The target was a DUF4099 domain-containing protein from Bacteroidaceae, and the sequence used here may represent just one domain of it. Its binding site combined a largely hydrophobic surface, built from strands and part of a helix, with a neighboring turn and several charged side chains.

Target sequence: MEQKNEHAFKEEQIDWNALAKAGIGREQLEQDGNLALLLQGRKTGIISLRLKTPVIDLATDATLRIVETPEGRPVVEINGIHSEEKQHN

The binder was an antibody Fv, with its heavy and light chains each numbered sequentially here.

Starting sequences: VH: QVQLVQSGAEVKKPGASVKVSCKASGYTFTSYSMHWVRQAPGQGLEWMGRILPDSGKTKYAPRLQDRVTMTRDTSTSTVYMELSSLRSEDTAVYYCARLRNGPDSYWGQGTTVTVSS VL: DVVMTQSPLSLPVTLGQPASISCKSSQSLLLIDGDGYLNWFQQRPGQSPRRLIYEASNRASGVPDRFSGSGSGTDFTLKISRVEAEDVGVYYCMQILKSPVTFGQGTRLEIK

The two are predicted to dock like this:
């Protein structure tokens, strides 16, 4: 019997270049179990990342999830953790 | 020149079904998803679902998924939307549209479906 | 479902003055690659909708430069720098990142 929800996505569908630019490597995700969660279409655990675009420069703790757009395109969404600006030092 | 041309207005009784067509021209039909969006009188826009014309695969709004069916005919570059078990609240203008995120905007002219006793 | 909430829902504006419309999503639309799936549409009376903005800030083909979009994540804004008579209509934000595709309630822009 084959599990229906074993993996919803394949590794080659992941934009590894975008993840690497945010400071997230494949080996890291595999070793901490987050890669399996991503490929199942589930949220990762909390990951520190930096999202840098021409209009945004954001360092944050977040969860990631691969979702399929209504067009059928797999993309990696970011769900931020609300403690990003606070100085806790 | 991209065109999306829809079938004409329909008047239906509650409990009936309606099937609206959308004929695409001016682009490679199988390269873009086709979406259906409806608008009840004086109301906003409600997404109904989409079909991938190359595979025929569909995805429907959960609120409608037990009543809506979308199909396509690649030989005529036409998409169909069928809504069954019609109710008065299904009275709306029904649009086909290429909603793909990007710089272009192509919508059909709309098809009025009126459901009345 | 991702709920898209627009404000205001009614926007009377004097010709030549700026207008601003807010759209808030109940879930973040932020992606790891930075692309946005937030769009703005205009629907003039009696017409089909037309896209004004894609990817939160890019003007669609043929859209005048008095229209601009900004924002990311959950908070987005459409601005019209100088309202013209032809801008009368209803404006919708739309997200196409998550199924189902959802629209804001619409903002009716009128000349007062």
């Amino acid at each position: 019997m084959e599990q229906k929800n074993e993996h919803a996505f394949k590794e080659e569908q992941i934009d590894w270049n975008a993840l690497a630019k945010a400071g997230i490597g494949r080996e890291q995700l595999e070793q901490d179990g987050n890669l399996a969660l991503l490929l199942q279409g589930r949220k990762t655990g909390i990951i520190s990342l930096r999202l840098k675009t021409p209009v945004i420069d954001l360092a944050t703790d977040a969860t990631l999830r691969i979702v399929e757009t209504p067009e059928g395109r797999p993309v990696v969404e970011i769900n931020g953790i609300h403690s990003e600006e606070k100085q806790h030092n | 020149q991209v065109q999306l041309v829809q079938s004409g207005a329909e008047v239906k009784k509650p409990g009936a079904s309606v099937k609206v067509s959308c004929k695409a021209s001016g682009y490679t039909f199988t390269s873009y998803s086709m979406h259906w969006v409806r608008q009840a009188p004086g109301q906003g826009l409600e997404w109904m679902g989409r079909i991938l014309p190359d595979s025929g695969k569909t995805k429907y709004a959960p609120r409608l998924q037990d009543r809506v069916t979308m199909t396509r005919d690649t030989s005529t570059s036409t998409v169909y939307m069928e809504l069954s078990s019609l109710r008065s609240e299904d009275t709306a203008v029904y649009y086909c549209a290429r909603l793909r995120n990007g710089p272009d905007s192509y919508w059909g002219q709309g098809t009025t479906v009126t459901v009345s006793s | 479902d991702v709920v898209m909430t627009q404000s205001p829902l009614s926007l009377p504006v004097t010709l030549g003055q700026p207008a601003s419309i807010s759209c808030k999503s109940s879930q973040s639309l932020l992606l790891i690659d930075g692309d946005g799936y937030l769009n703005w549409f205009q629907q003039r009376p009696g017409q089909s909708p037309r896209r004004l903005i894609y990817e939160a800030s890019n003007r669609a083909s043929g859209v005048p430069d008095r229209f601009s979009g900004s924002g990311s994540g959950t908070d987005f804004t459409l601005k019209i720098s100088r309202v013209e008579a032809e801008d009368v209509g209803v404006y919708y934000c739309m997200q196409i990142l998550k199924s189902p595709v959802t629209f804001g309630q619409g903002t009716r822009l009128e000349i007062k």

All structures and binding effects described below were computed, not measured.

In the starting model, light CDR1 lay against the target strand running from Val75 to Ile78 and reached the helix at Ala18, Leu19 and Ala22. The heavy chain and light CDR3 gathered around the target's turn at Pro70 and Glu71. Each candidate was compared with the parent sequence, meaning the best design up to that point.

With light I32V in place, predicted binding was about the same as for the parent sequence. In light CDR1, Ile32 had nestled against target Ala18, Leu19, Ala22, Val76 and Ile78, with a backbone hydrogen bond to Val76. Valine, one carbon smaller, gave up the two alanines but kept the rest, while light Tyr37 gained contact with target Val75. The similar branched shape was apparently sufficient, but a tie left the parent unchanged.

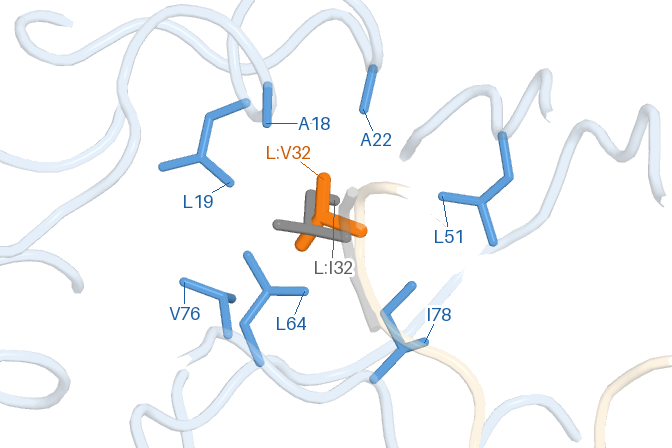
Light I32V, with the old side chain in gray, the new one in orange and target residues including Leu19, Val76 and Ile78 in blue. The close-ups each come from a single predicted structure, whose polar contacts are dashed; the text goes by what most predictions agree on, which may be fewer bonds.

For heavy L52Y, the predicted effect on binding was neutral. Leu52, in heavy CDR2, had only grazed target Glu71. Tyrosine rested against that residue and hydrogen-bonded to the target backbone at Glu71 and Gly72, but the salt bridge from heavy Lys59 to target Glu68 disappeared. The gains and the loss may have canceled.

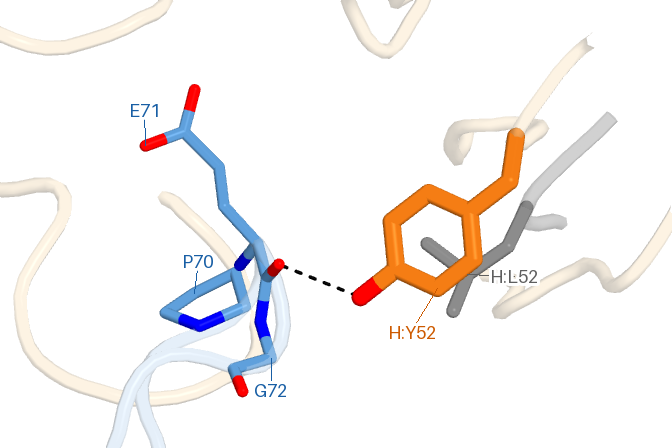
Heavy L52Y beside target Pro70, Glu71 and Gly72.

The binder with light Y37G was expected to bind about as avidly as the parent sequence. Removing this CDR1 ring erased its contact with target Thr69 and its hydrogen bond to target Arg73, while light Leu30 picked up target Ile56. Either the new contact compensated, or the tyrosine contributed less than its interactions suggested.

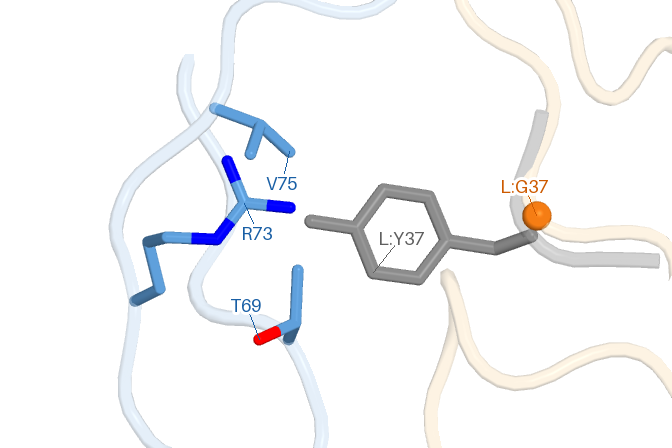
Light Y37G with target Thr69, Arg73 and Val75.

Heavy D104E appeared to have no real effect on modeled binding. Neither aspartate nor glutamate made lasting contact with the target from this CDR3 position, so lengthening the side chain while keeping its charge probably changed little at the interface.

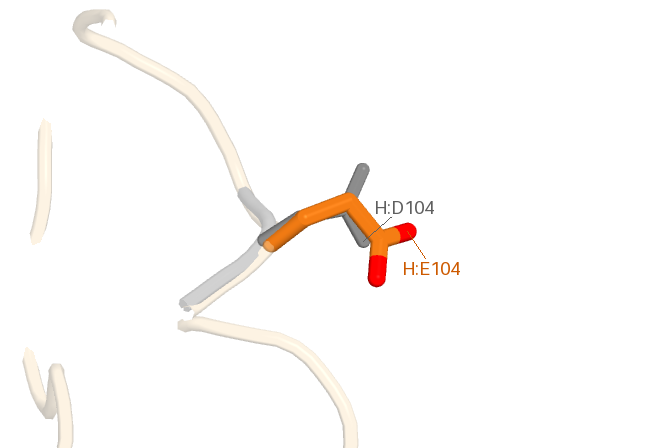
Heavy D104E, with the old binder laid onto the new pose and no target residue near enough to draw.

Binding was computed for heavy K59F, and the mutation hurt. Lys59 in heavy CDR2 had formed a salt bridge with target Glu68, whereas the uncharged phenylalanine found no stable partner. Losing the charge pair was a plausible cause. Heavy L52Y had lost the same bridge without a penalty, but it had supplied new contacts in exchange.

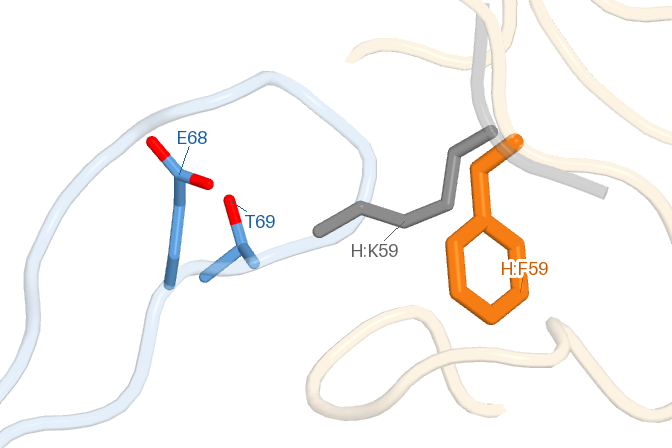
Heavy K59F near target Glu68 and Thr69.

With light S99W in place, predicted binding was weaker than for the parent sequence. Ser99 in light CDR3 had only brushed target Pro70, and tryptophan made fuller contact with the proline ring. However, heavy Lys59 again lost its bridge to target Glu68. The bulky indole may have shifted the fit around the turn at a cost that its own contact could not repay.

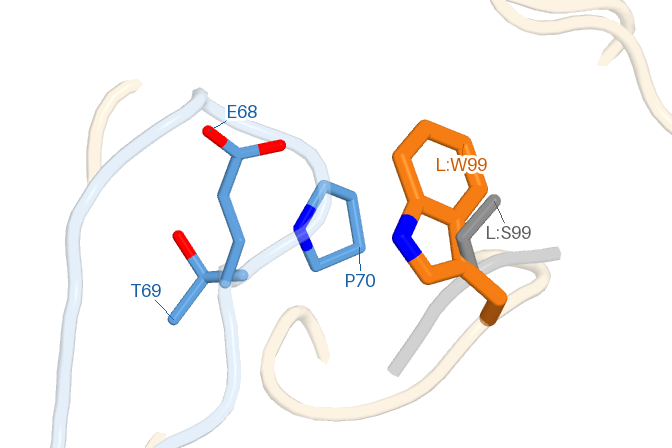
Light S99W with target Glu68, Thr69 and Pro70.

For light L30V, the prediction was strongly unfavorable. Leu30 in light CDR1 had leaned on target Leu51 and Ile78 and shared a backbone hydrogen bond with Ile78. Valine scarcely reached either residue, and the bond was gone. The heavy chain gained contact with target Pro70 and Glu71, and its Arg50 replaced its Lys59 as the partner of target Glu68. Valine is hydrophobic too, but shorter and branched nearer the backbone, so reach and shape seemed to matter here.

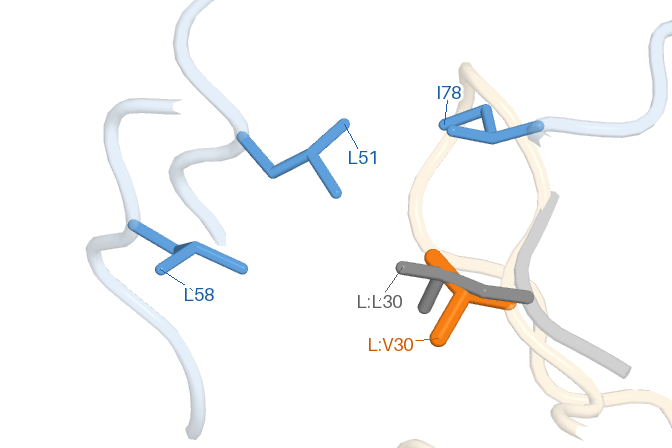
Light L30V with target Leu51, Leu58 and Ile78.

The candidate carrying heavy R50S was expected to bind less avidly than the parent sequence. Serine preserved the hydrogen bond from this CDR2 position to the backbone of target Pro70. Heavy Lys57 even gained a salt bridge to target Glu68, and light Tyr37 met target Val75. The contacts did not explain the decline, although removing a positive charge near an acidic turn might have contributed.

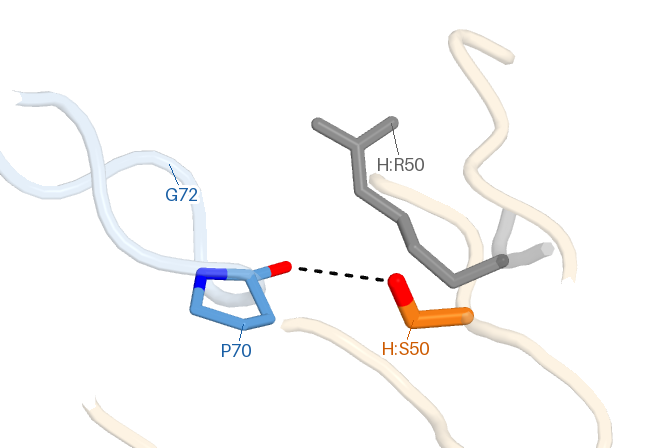
Heavy R50S beside target Pro70 and Gly72.

Heavy R100L appeared to leave predicted binding unchanged. In this parent, Arg100 of heavy CDR3 made only glancing contact with target Glu71, and leucine did the same, while light Tyr37 gained contact with target Val75. With no salt bridge to break, the charge was apparently dispensable.

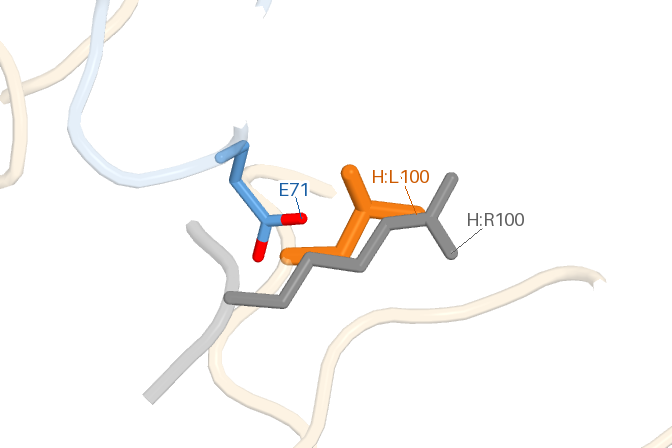
Heavy R100L and target Glu71.

When binding was modeled for light L30E, the mutation hurt badly. Leucine had contacted target Leu51 and Ile78, but with glutamate the binder could not be placed reliably on the target, so no new contacts could be assigned. A likely reason was the cost of pulling a charged group out of water and setting it against hydrophobic side chains.

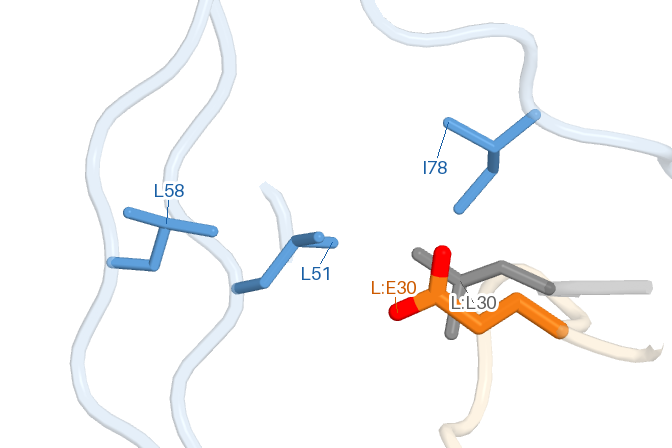
Light L30E with target Leu51, Leu58 and Ile78.

With light L30T in place, computed binding was weaker than for the parent sequence. Threonine kept none of leucine's hold on target Leu51 and Ile78, and nearby light Ile32 lost its backbone bond to target Val76. The heavy chain contacts rearranged as they had with valine. Short, beta-branched residues thus seemed poorly suited to this position, though the contacts did not reveal why threonine cost less than valine.

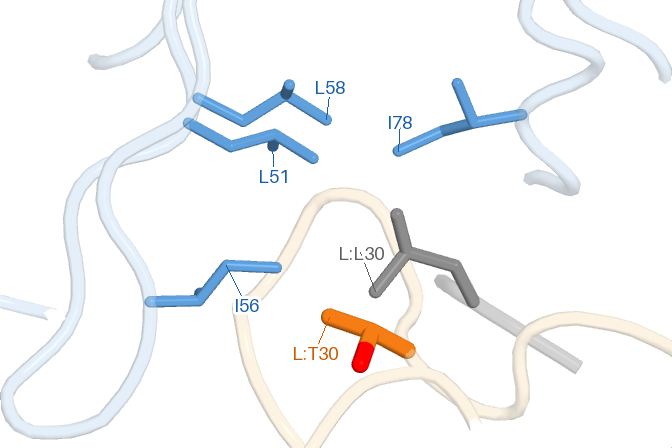
Light L30T with target Leu51, Ile56, Leu58 and Ile78.

For light L31V, the prediction was strongly favorable, and this candidate became the parent sequence. Leu31 in light CDR1 had lain against target Val75 and Glu77, whereas valine contacted target Val76. Beta-branched residues favor an extended backbone, so valine may have helped its neighbors, light Leu30 and Ile32, pair with the target strand. The contact change alone did not account for so large a gain.

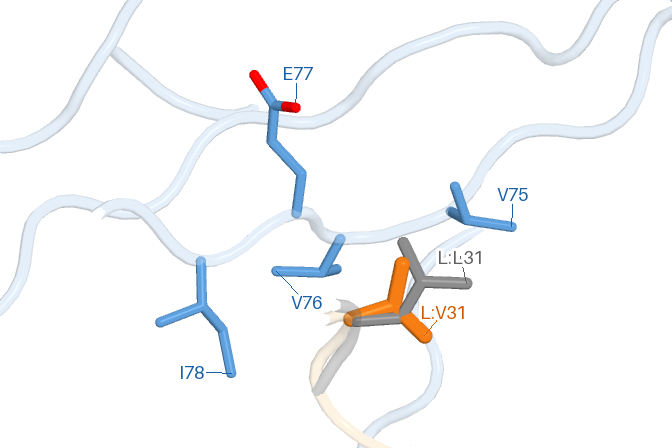
Light L31V alongside target Val75, Val76, Glu77 and Ile78.

The binder with light I32F added was expected to bind far less avidly than its new parent. Phenylalanine retained all of isoleucine's partners, including the backbone bond to target Val76, and also reached target Ile24, Leu49 and Leu64. Touching more residues need not mean fitting better: the rigid ring may have crowded the space between helix and strand.

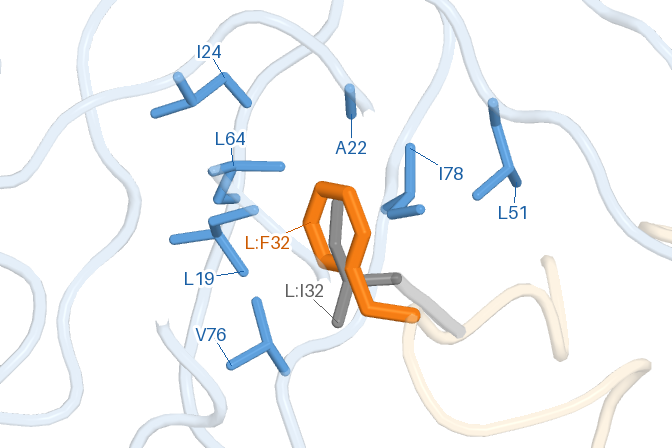
Light I32F among target residues including Leu19, Ile24, Leu64 and Val76.

Light S28T appeared to make no difference to predicted binding. Serine at this CDR1 position had skimmed target Ile78, and threonine skimmed both Ile78 and Asn79. The added methyl group probably sat too far toward the rim to matter.

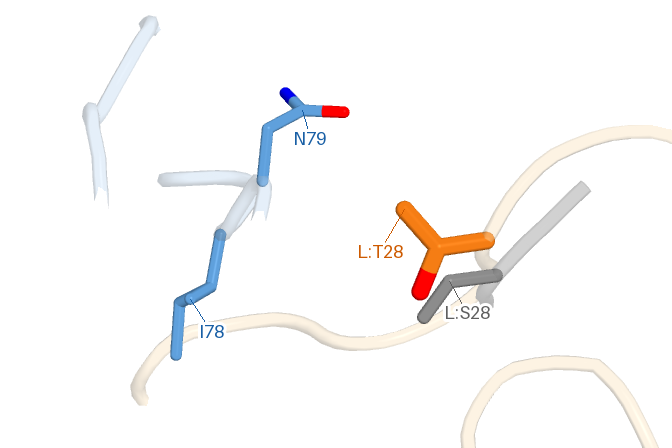
Light S28T near target Ile78 and Asn79.

Binding was computed for heavy R100S, which neither helped nor hurt. In the current parent, heavy Arg100 rested against target Glu71 and hydrogen-bonded to it through the backbone. Serine lost the packing but kept the bond. As with leucine earlier, the side chain's identity seemed to count for little.

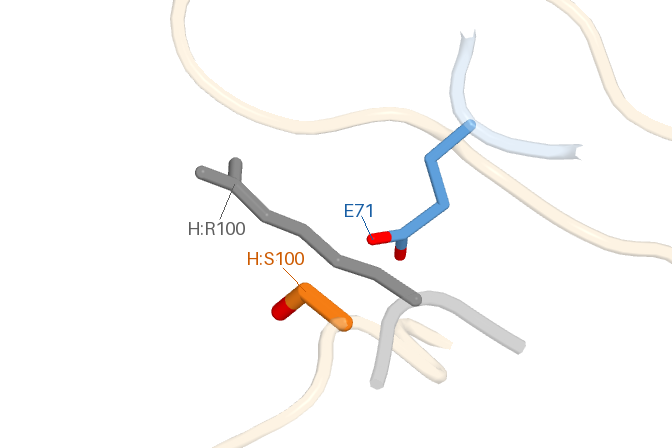
Heavy R100S and target Glu71.

With light I32P in place, predicted binding was far weaker than for the parent sequence. Proline still touched target Ala18, Leu19, Val76 and Ile78, but lost Ala22 and the backbone bond to Val76. Proline has no amide hydrogen to donate, making disrupted strand pairing a likely cause. Light Val31 gained contact with target Val75, but target Arg73 lost its hydrogen bond to light Tyr37 and ended up near the like charge of heavy Arg100.

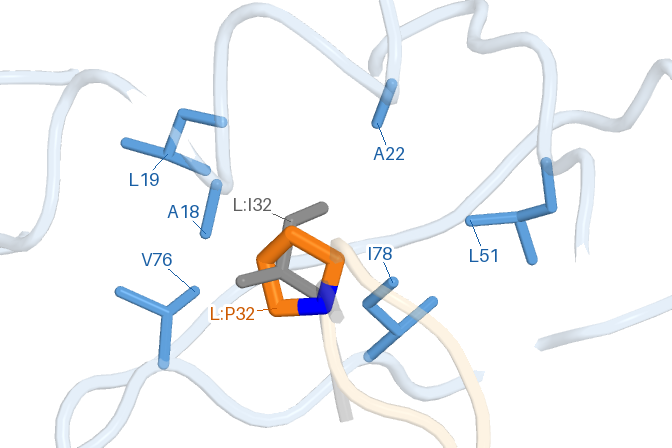
Light I32P with target residues including Ala18, Leu19, Val76 and Ile78.

For light K98R, the predicted effect was neutral. Lysine and arginine each formed a salt bridge from light CDR3 to target Glu77, suggesting that either positive side chain could do the job.

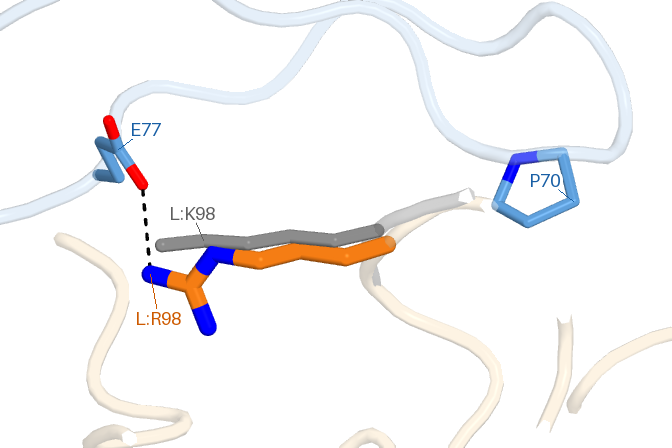
Light K98R with target Pro70 and Glu77.

The binder with light A60D was expected to bind more avidly than the parent sequence, and the mutation was kept. Neither alanine nor aspartate made sustained contact with the target from this light CDR2 position. The differences arose in the heavy chain, where His35 met target Pro70, Arg50 formed a salt bridge with target Glu68, and Arg100 formed one with target Glu71. The benefit was presumably indirect, and the contacts did not show how aspartate produced it.

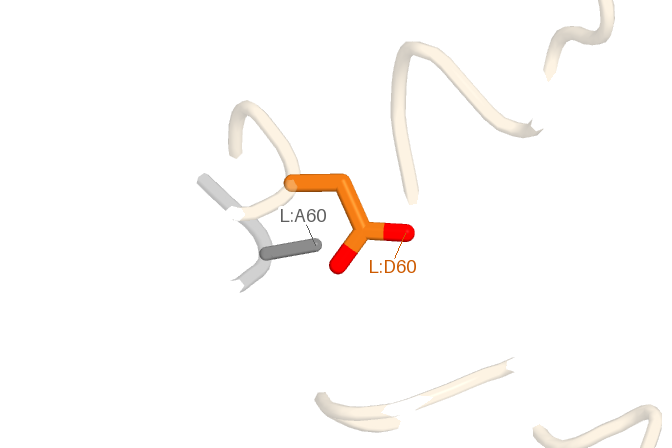
Light A60D, with no target residue near enough to draw.

The best design overall carried light L31V/A60D and an unchanged heavy chain. It was predicted to bind far better than the starting design, and its interface was modeled with confidence.

Final sequences: VH: QVQLVQSGAEVKKPGASVKVSCKASGYTFTSYSMHWVRQAPGQGLEWMGRILPDSGKTKYAPRLQDRVTMTRDTSTSTVYMELSSLRSEDTAVYYCARLRNGPDSYWGQGTTVTVSS VL: DVVMTQSPLSLPVTLGQPASISCKSSQSLLVIDGDGYLNWFQQRPGQSPRRLIYEASNRDSGVPDRFSGSGSGTDFTLKISRVEAEDVGVYYCMQILKSPVTFGQGTRLEIK

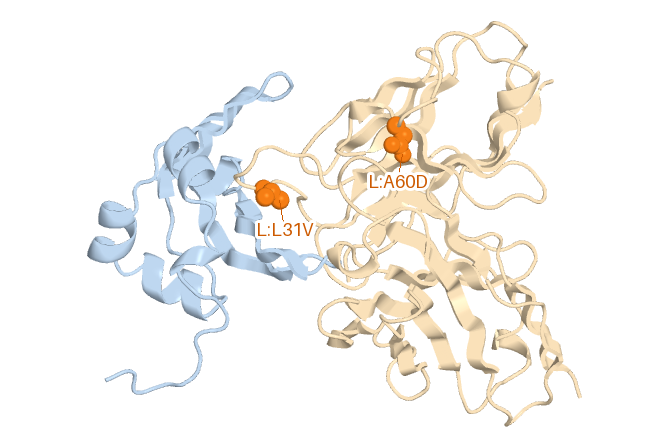
The whole final complex, with the target in pale blue, the binder in pale orange and the side chains of light L31V/A60D as orange spheres.

Taken together, the predictions favored a light CDR1 that paired its backbone with target Val76 and Ile78 and presented aliphatic side chains of well-matched size. That meant leucine at light position 30, valine at 31, and isoleucine or valine at 32. The changes to avoid were a shorter or acidic residue at 30 and phenylalanine or proline at 32.

Around the target's turn, the predictions favored keeping heavy Arg50 and Lys59 near target Glu68 and Pro70, and serine over a bulky tryptophan at light position 99. Either lysine or arginine at light position 98 suited target Glu77, and aspartate was preferred at light position 60, away from the interface. Light Tyr37 and heavy Arg100 tolerated replacement in the backgrounds tested. Above all, the models favored a close fit along the target strand, with positive partners for its glutamates, while larger aromatic residues brought no gain wherever they were tried.